# Editing a minibinder against an archaeal DUF192 protein

Our target was a DUF192 domain-containing protein from a Candidatus Woesearchaeota archaeon. Its binding site combined a short helix, several strand residues and loops rich in hydrophobic side chains.

Target sequence: MIKNTTKKTVIAGECKKRRNILSKTFGLMLKNNITPLLFVFRREKIIPIHTLLVKKPIDLMYLDRQMKVVDIKKGLLPYRFYTPKARAMYVLELPAGYISKSRTSVGDLVNFK

We began with a 77-residue minibinder, three helices and a tail: DPVDEQDALRAIVQLKAASHRRGRGRDKEVKRLRKRAKKLLEKVIKKLPGKERKRARKASRAAFSDLEKNGDFPDAV

Modelled complex:
Amino acid sequence: MIKNTTKKTVIAGECKKRRNILSKTFGLMLKNNITPLLFVFRREKIIPIHTLLVKKPIDLMYLDRQMKVVDIKKGLLPYRFYTPKARAMYVLELPAGYISKSRTSVGDLVNFK
Amino acid sequence: DPVDEQDALRAIVQLKAASHRRGRGRDKEVKRLRKRAKKLLEKVIKKLPGKERKRARKASRAAFSDLEKNGDFPDAV
Repeated sequence: MIKNTTKKTVIAGECKKRRNILSKTFGLMLKNNITPLLFVFRREKIIPIHTLLVKKPIDLMYLDRQMKVVDIKKGLLPYRFYTPKARAMYVLELPAGYISKSRTSVGDLVNFK
Repeated sequence: DPVDEQDALRAIVQLKAASHRRGRGRDKEVKRLRKRAKKLLEKVIKKLPGKERKRARKASRAAFSDLEKNGDFPDAV
């Protein structure tokens, strides 16, 4: 379960974690259903994301190493390129609308169970 | 077209994997795979409806430009 502990809301039920290069590259390309994915990196950095070959809009949440939200992109459409303005260690990909539904904002803390 | 989409996906995966390798010949392989990935992705993009096609070409240019600057193809989400 993915929780926003600052707002005391639920962001999503569960997510699959992606750590290695190949699994991160596959991501959501050509998938008909968007499920929560957590991309895990070895260090904090600027993590550009593309939605080439992605089928549906998504929400992006960037987290630092303390699991604090440092950047948000709501409703990123297929075939787009996005560069966050902050360094992050994690990128949480969600179906579109999940960030708004959980009332998540930059600065909030997130917990994964 | 499912075949063209699968070909583009595989080319992008190969390109991303190559960009993370080290050693002799890495840059040459990345250059070759970049050209292939661009070609196959354009085959998919050109079949999109007008507004979506223009936006997709812009995103493709941005992703490949980022590869040239940073040595790594951006991650998909």

Every structure and outcome here was a computer prediction, with nothing measured. In each round a script edited the incumbent, the best design so far.

## Ile12Tyr + Ser60Asp + Pro74Val

In the binder, first-helix Ile12 touched target Met29, third-helix Ser60 grazed target Leu52, and Pro74 in the tail lay against target Pro48, His50 and Phe81. The variant was predicted to lose much of its affinity. No reliable pose emerged, so we could not trace the cause.

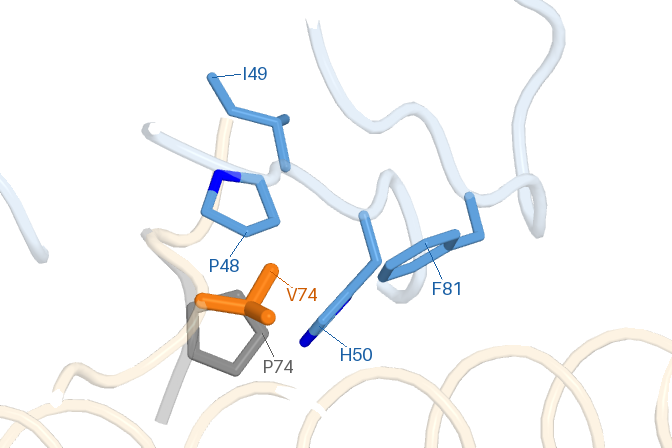
Pro74Val, with the old side chain gray, the new one orange, and target Pro48, His50 and Phe81 blue. In every panel, a dashed line is a polar contact in that particular model; the text follows the consensus of the predictions, so the two can differ.

## Glu5Gln + Ser60Ala + Ala76Val

On the binder's first helix, Glu5 touched target Leu30 and formed a salt bridge with target Lys55. Ser60 skimmed target Leu52, and the tail's Ala76 met target Met29. Modelled engagement faded sharply. Again the pose was uncertain, though losing the charge that paired with Lys55 may have contributed.

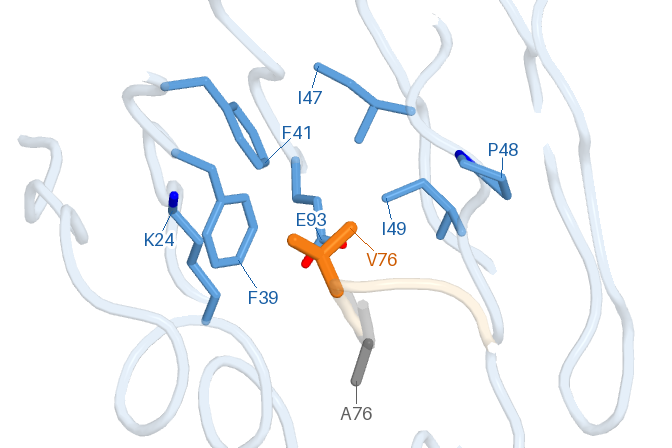
Ala76Val near target Phe39, Phe41 and Ile49.

## Asp75Glu

The binder's Asp75 rested on target Phe41 and hydrogen-bonded, backbone to backbone, with target His50. The predicted interaction was essentially unaffected, and the incumbent stayed. Glutamate also reached target Phe39 and Ile49, but the preserved backbone bond perhaps mattered more.

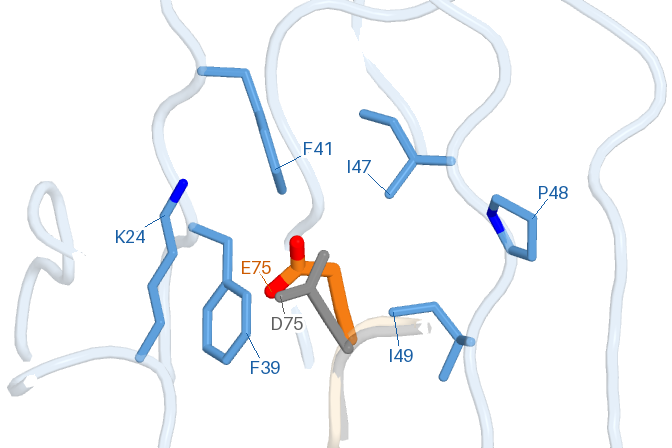
Asp75Glu beside target Phe39, Phe41 and Ile49.

## Glu5Met

This edit alone replaced the binder glutamate that met target Leu30 and Lys55. For predicted binding, it was highly detrimental. Methionine settled on target Leu53, while binder Ala8 and Leu41 lost that contact. The salt bridge had probably helped position the helix.

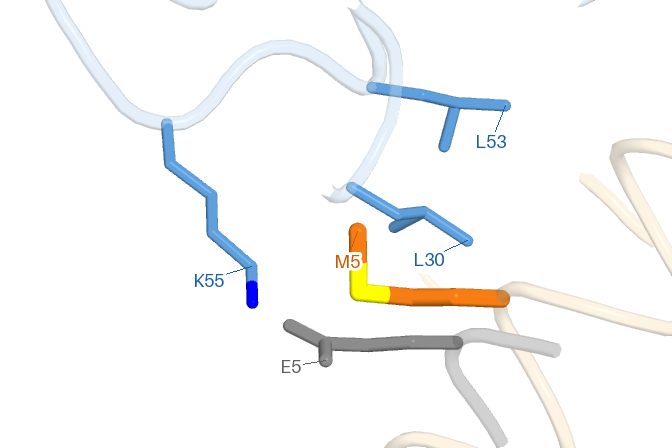
Glu5Met with target Leu30, Leu53 and Lys55.

## Arg55Pro

Arg55, on the binder's third helix, lay against target Arg80. The edit raised computed affinity, and the variant became the incumbent. Proline still touched Arg80, so the likely benefit was relief from repulsion between two positive charges.

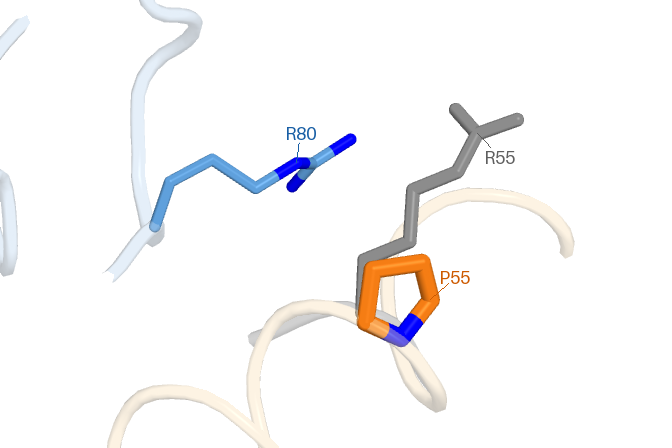
Arg55Pro beside target Arg80.

## Ala17Ile + Asp66His + Asp75Glu

Binder Ala17, on the first helix, had no steady partner. Third-helix Asp66 touched target Phe81, and Asp75 touched target Phe41 and His50. Predicted affinity improved, and all three edits were carried forward.

Ile17 reached target Leu22, His66 added target Pro48, and Glu75 kept the existing contacts. Since Asp75Glu had been neutral alone, the new packing at 17 or 66 seemed the likelier cause, though neither was isolated.

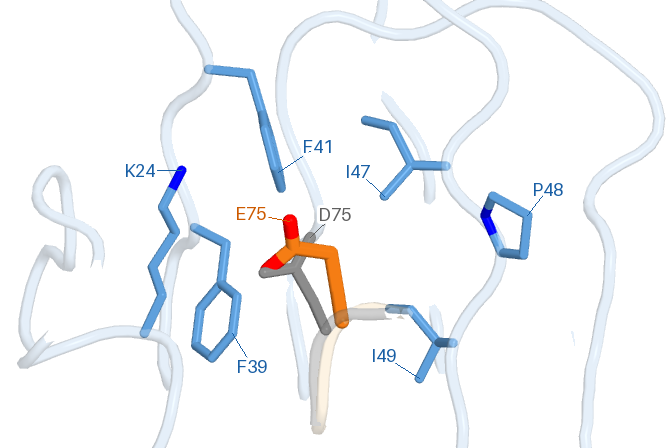
Asp75Glu near target Phe41, Pro48 and Ile49.

## His20Leu + Leu48Gly + Val77Asn

Binder His20 touched target Ile21, and loop residue Leu48 touched target Tyr79. The terminal Val77 nestled among target Ile49, Ile58 and Leu60, with backbone bonds to target Leu28 and His50. The variant was expected to lose affinity heavily.

Leu20 kept its partner, but Gly48 and Asn77 had no steady ones. A polar amide plausibly suited the greasy pocket poorly, although glycine may also have loosened the loop.

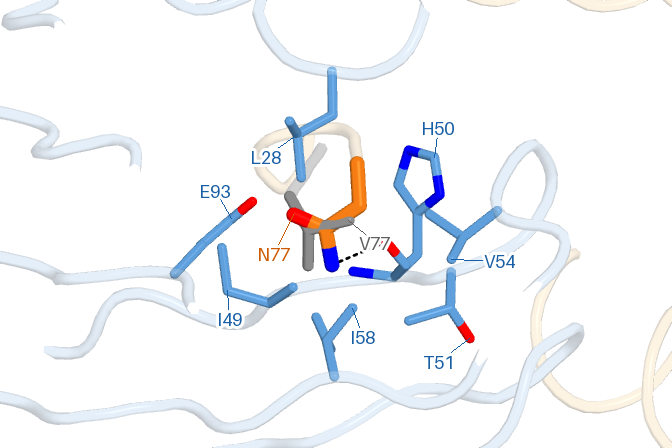
Val77Asn with target Leu28, Ile49, His50 and Ile58.

## Leu9Phe + Ile17Glu + Pro55Glu

Binder Leu9 lay on target Met29 and Leu30, Ile17 on target Leu22, and Pro55 on target Arg80. Engagement faded in the model. Phe9 and Glu55 retained those partners, whereas Glu17 only brushed Leu22. Putting a charge against that leucine was one plausible cost.

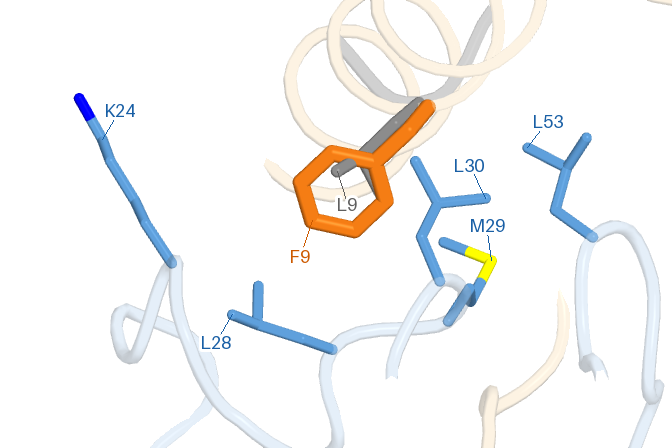
Leu9Phe beside target Met29 and Leu30.

## Glu5Arg + Ala63Leu + Glu75Asn

Binder Glu5 paired with target Lys55, Ala63 touched target Phe81, and Glu75 bonded to the backbone of target His50. The predicted interaction suffered badly. Leu63 kept its contact, but Arg5 brought positive charge beside Lys55, and Asn75 moved its backbone bond to target Thr25. Both repulsion and a displaced tail could have hurt.

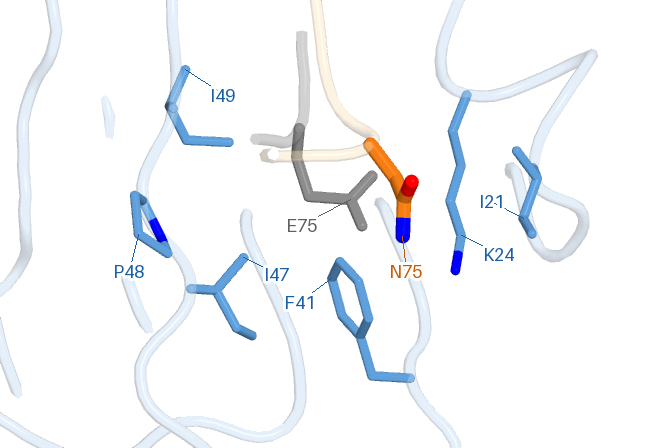
Glu75Asn near target Lys24, Phe41 and Ile49.

## Lys16Phe

The binder's Lys16 lay across Ile21 and Thr25 of the target helix. For modelled binding, phenylalanine was strongly detrimental. It held only Ile21, and binder Val13 and Ile17 lost target Thr25 and Leu22, respectively. In this sequence context, the ring apparently disturbed how the helices met.

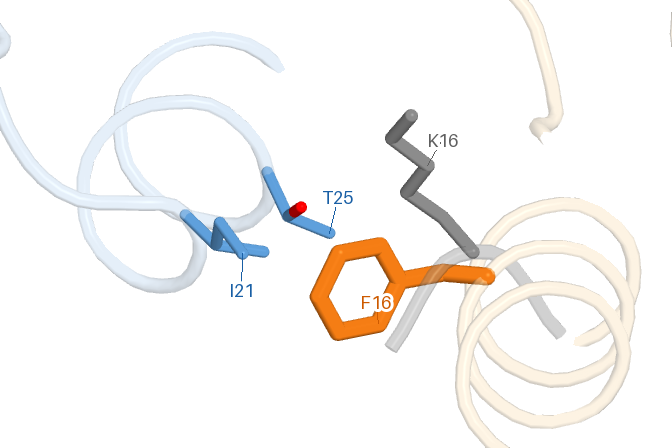
Lys16Phe with target Ile21 and Thr25.

## Ala8Val + Ile12Ala + Glu75Leu

Binder Ala8 and Ile12 shared target Leu53, Ile12 also met target Met29, and Glu75 sat against target Phe41 and His50. These edits lowered predicted affinity steeply.

Leu75 spread onto target Phe39, Ile47 and Ile49, yet binder Val13, Ile17 and His20 lost contacts with the target helix. Richer tail packing seemingly could not offset a poorly seated first helix.

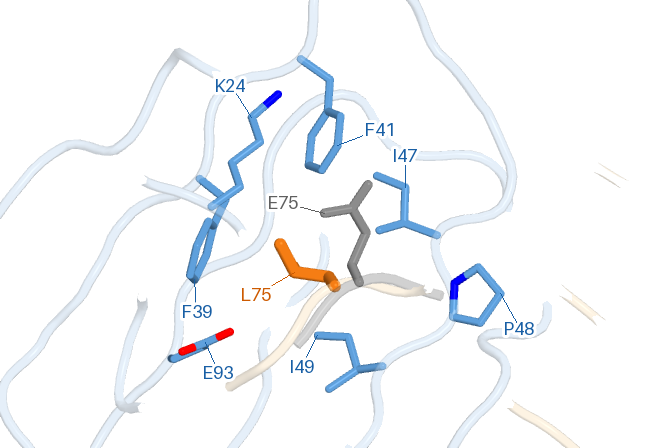
Glu75Leu among target Phe39, Phe41, Ile47 and Ile49.

## Glu5Ala + Leu9Ile + Glu75Lys

Binder Glu5 supplied the salt bridge, Leu9 covered target Met29 and Leu30, and Glu75 held target Phe41 and His50. Computed affinity was severely compromised. Ala5 and Ile9 kept only Leu30, and Lys75 scarcely reached the target, suggesting damage at both ends of the binder.

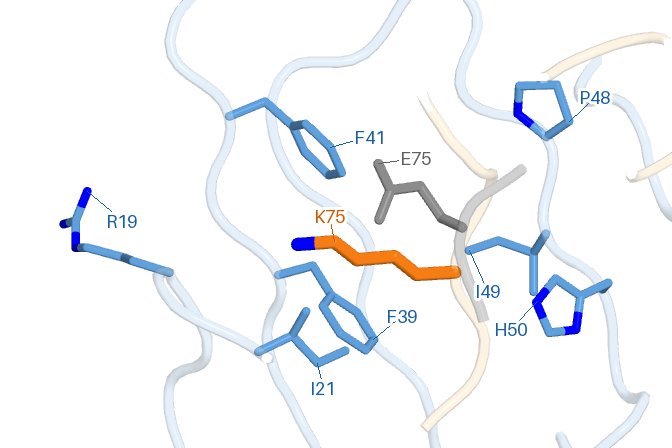
Glu75Lys near target Pro48, Ile49 and His50.

## Ile17Leu + Ala59Glu + Ala76Ile

These binder positions touched target Leu22, Arg80 and Met29, respectively. The variant was predicted to bind far more weakly. Glu59 gained a salt bridge with Arg80, but the pose shifted, Leu17 lost its partner, and Ile76 moved to target Thr25 and His50. Larger side chains may not have fitted where the alanines had.

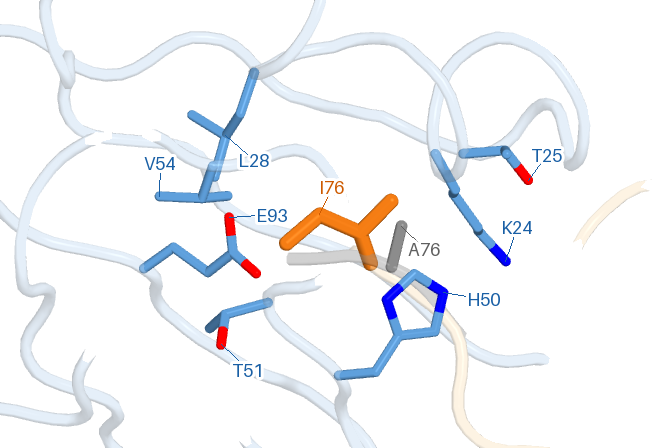
Ala76Ile with target Thr25, Leu28 and His50.

## Leu9Phe + Lys16Gly + Ile45Leu

Binder Leu9 met target Met29 and Leu30, Lys16 spanned target Ile21 and Thr25, and second-helix Ile45 touched target Tyr79. Predicted engagement fell away sharply. Leu45 kept Tyr79, but Phe9 merely grazed target Leu53 and Gly16 had no steady contact. That pointed to the first helix, which glycine could also have destabilized.

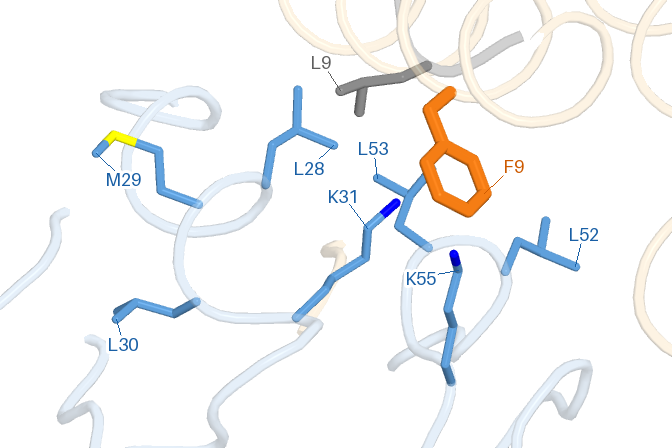
Leu9Phe near target Met29, Leu30 and Leu53.

## Gln6Asn

Gln6, on the binder's first helix, only brushed target Leu30. The modelled interaction was about the same, so the incumbent remained. The shorter amide made equally slight contact, as we might expect at an interface edge.

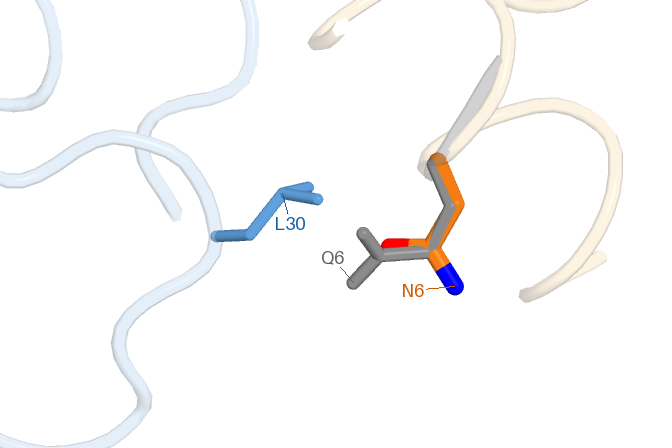
Gln6Asn beside target Leu30.

## Gln6Leu

Here the same binder glutamine, at the fringe of target Leu30, became hydrophobic. For predicted binding the edit was neutral, and it was not kept. Leucine also just skimmed Leu30, probably too distant to bury much surface.

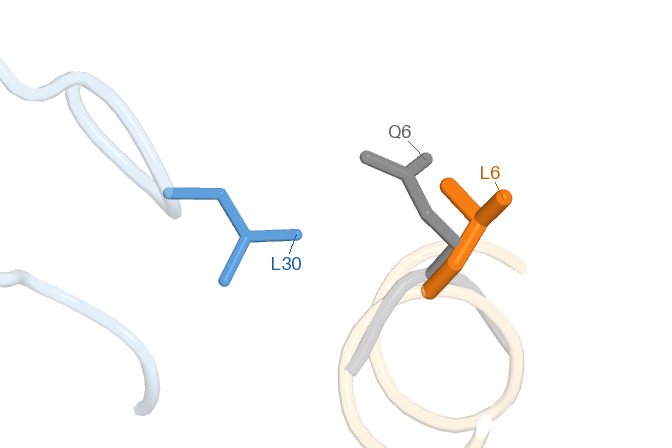
Gln6Leu beside target Leu30.

## Leu9Lys + Lys16Phe + Lys39Arg

Binder Leu9 touched target Met29 and Leu30, Lys16 touched target Ile21 and Thr25, and second-helix Lys39 had no steady partner. Together the edits left computed affinity roughly unchanged, and the incumbent stood.

Lys9 lay along target Met29 and Leu53 and hydrogen-bonded to the Met29 backbone, while Arg39 stayed unengaged. Phe16, so costly alone, now kept both partners. Its effect evidently depended on context, with Lys9 perhaps compensating.

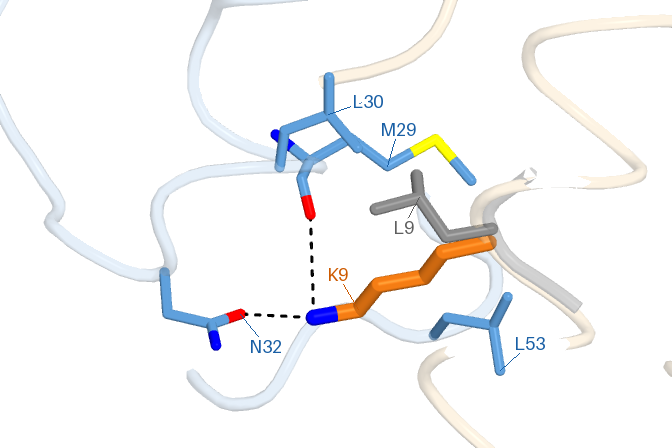
Leu9Lys with target Met29, Leu30 and Leu53.

## Leu41Ile

Leu41, on the binder's second helix, leaned on target Leu52 and Leu53. Predicted affinity was essentially unaltered, and the edit was dropped. Isoleucine held both leucines, suggesting that this patch accepted either shape.

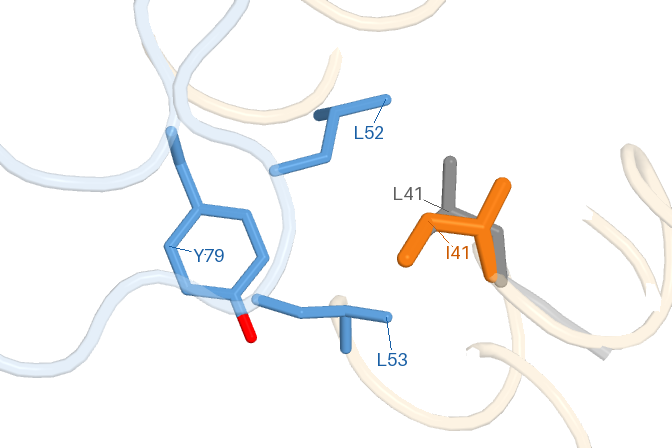
Leu41Ile against target Leu52, Leu53 and Tyr79.

## Glu5Asp + Lys16Ile + Ala62Leu

Binder Glu5 bridged to target Lys55, Lys16 lay on the target helix, and Ala62 touched target Phe81. The variant was expected to lose a great deal of affinity. The pose shifted, and of the three only Leu62 kept a steady contact. Aspartate may have been too short for the bridge, though the other edits could also have moved the binder.

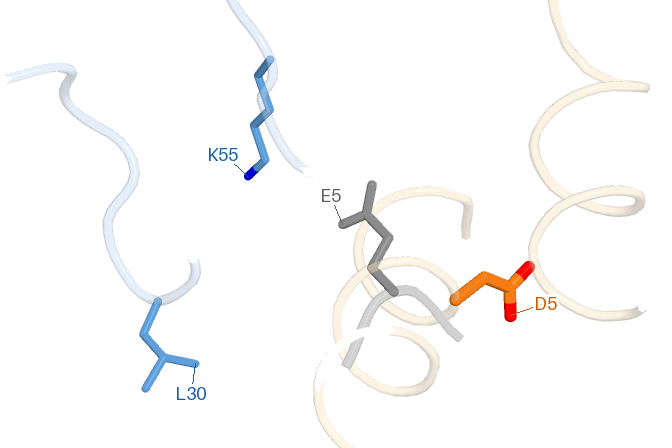
Glu5Asp with target Leu30 and Lys55.

## Arg55Pro + Ala17Ile + Asp66His + Asp75Glu

The best design overall came from the sixth round and carried these four edits. It had a confidently modelled interface and better predicted binding than the start.

Final sequence: DPVDEQDALRAIVQLKIASHRRGRGRDKEVKRLRKRAKKLLEKVIKKLPGKERKPARKASRAAFSHLEKNGDFPEAV

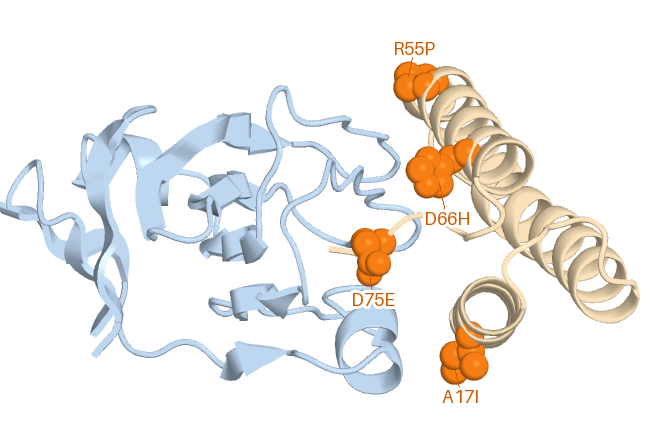
The final complex, with the target pale blue, the binder pale orange and the changed side chains as orange spheres.

So what did this target want? On the binder's first helix, the predictions favored glutamate at 5, reaching target Lys55, and aliphatic packing from Ala8, Leu9 and Ile12 around target Met29, Leu30 and Leu53. Binder Val13, Lys16, Ile17 and His20 covered the target helix. Lysine at 9 and phenylalanine at 16 were tolerated in combination.

Further along, the favored binder placed aliphatic residues at 41, 45 and 48 against target Leu52, Leu53 and Tyr79, and uncharged proline at 55 beside target Arg80. It kept alanines along the third helix and histidine at 66, by target Pro48 and Phe81. Its tail bonded to the backbones of target Leu28 and His50, with either acidic residue at 75 and valine at 77 in the hydrophobic pocket.

The predictions argued against positive charge facing target Lys55 or Arg80 and, less certainly because those edits came in groups, against bulk at binder positions 59 and 76 or a polar residue at 77. Extra local contacts were not favored when the first helix lost its seat.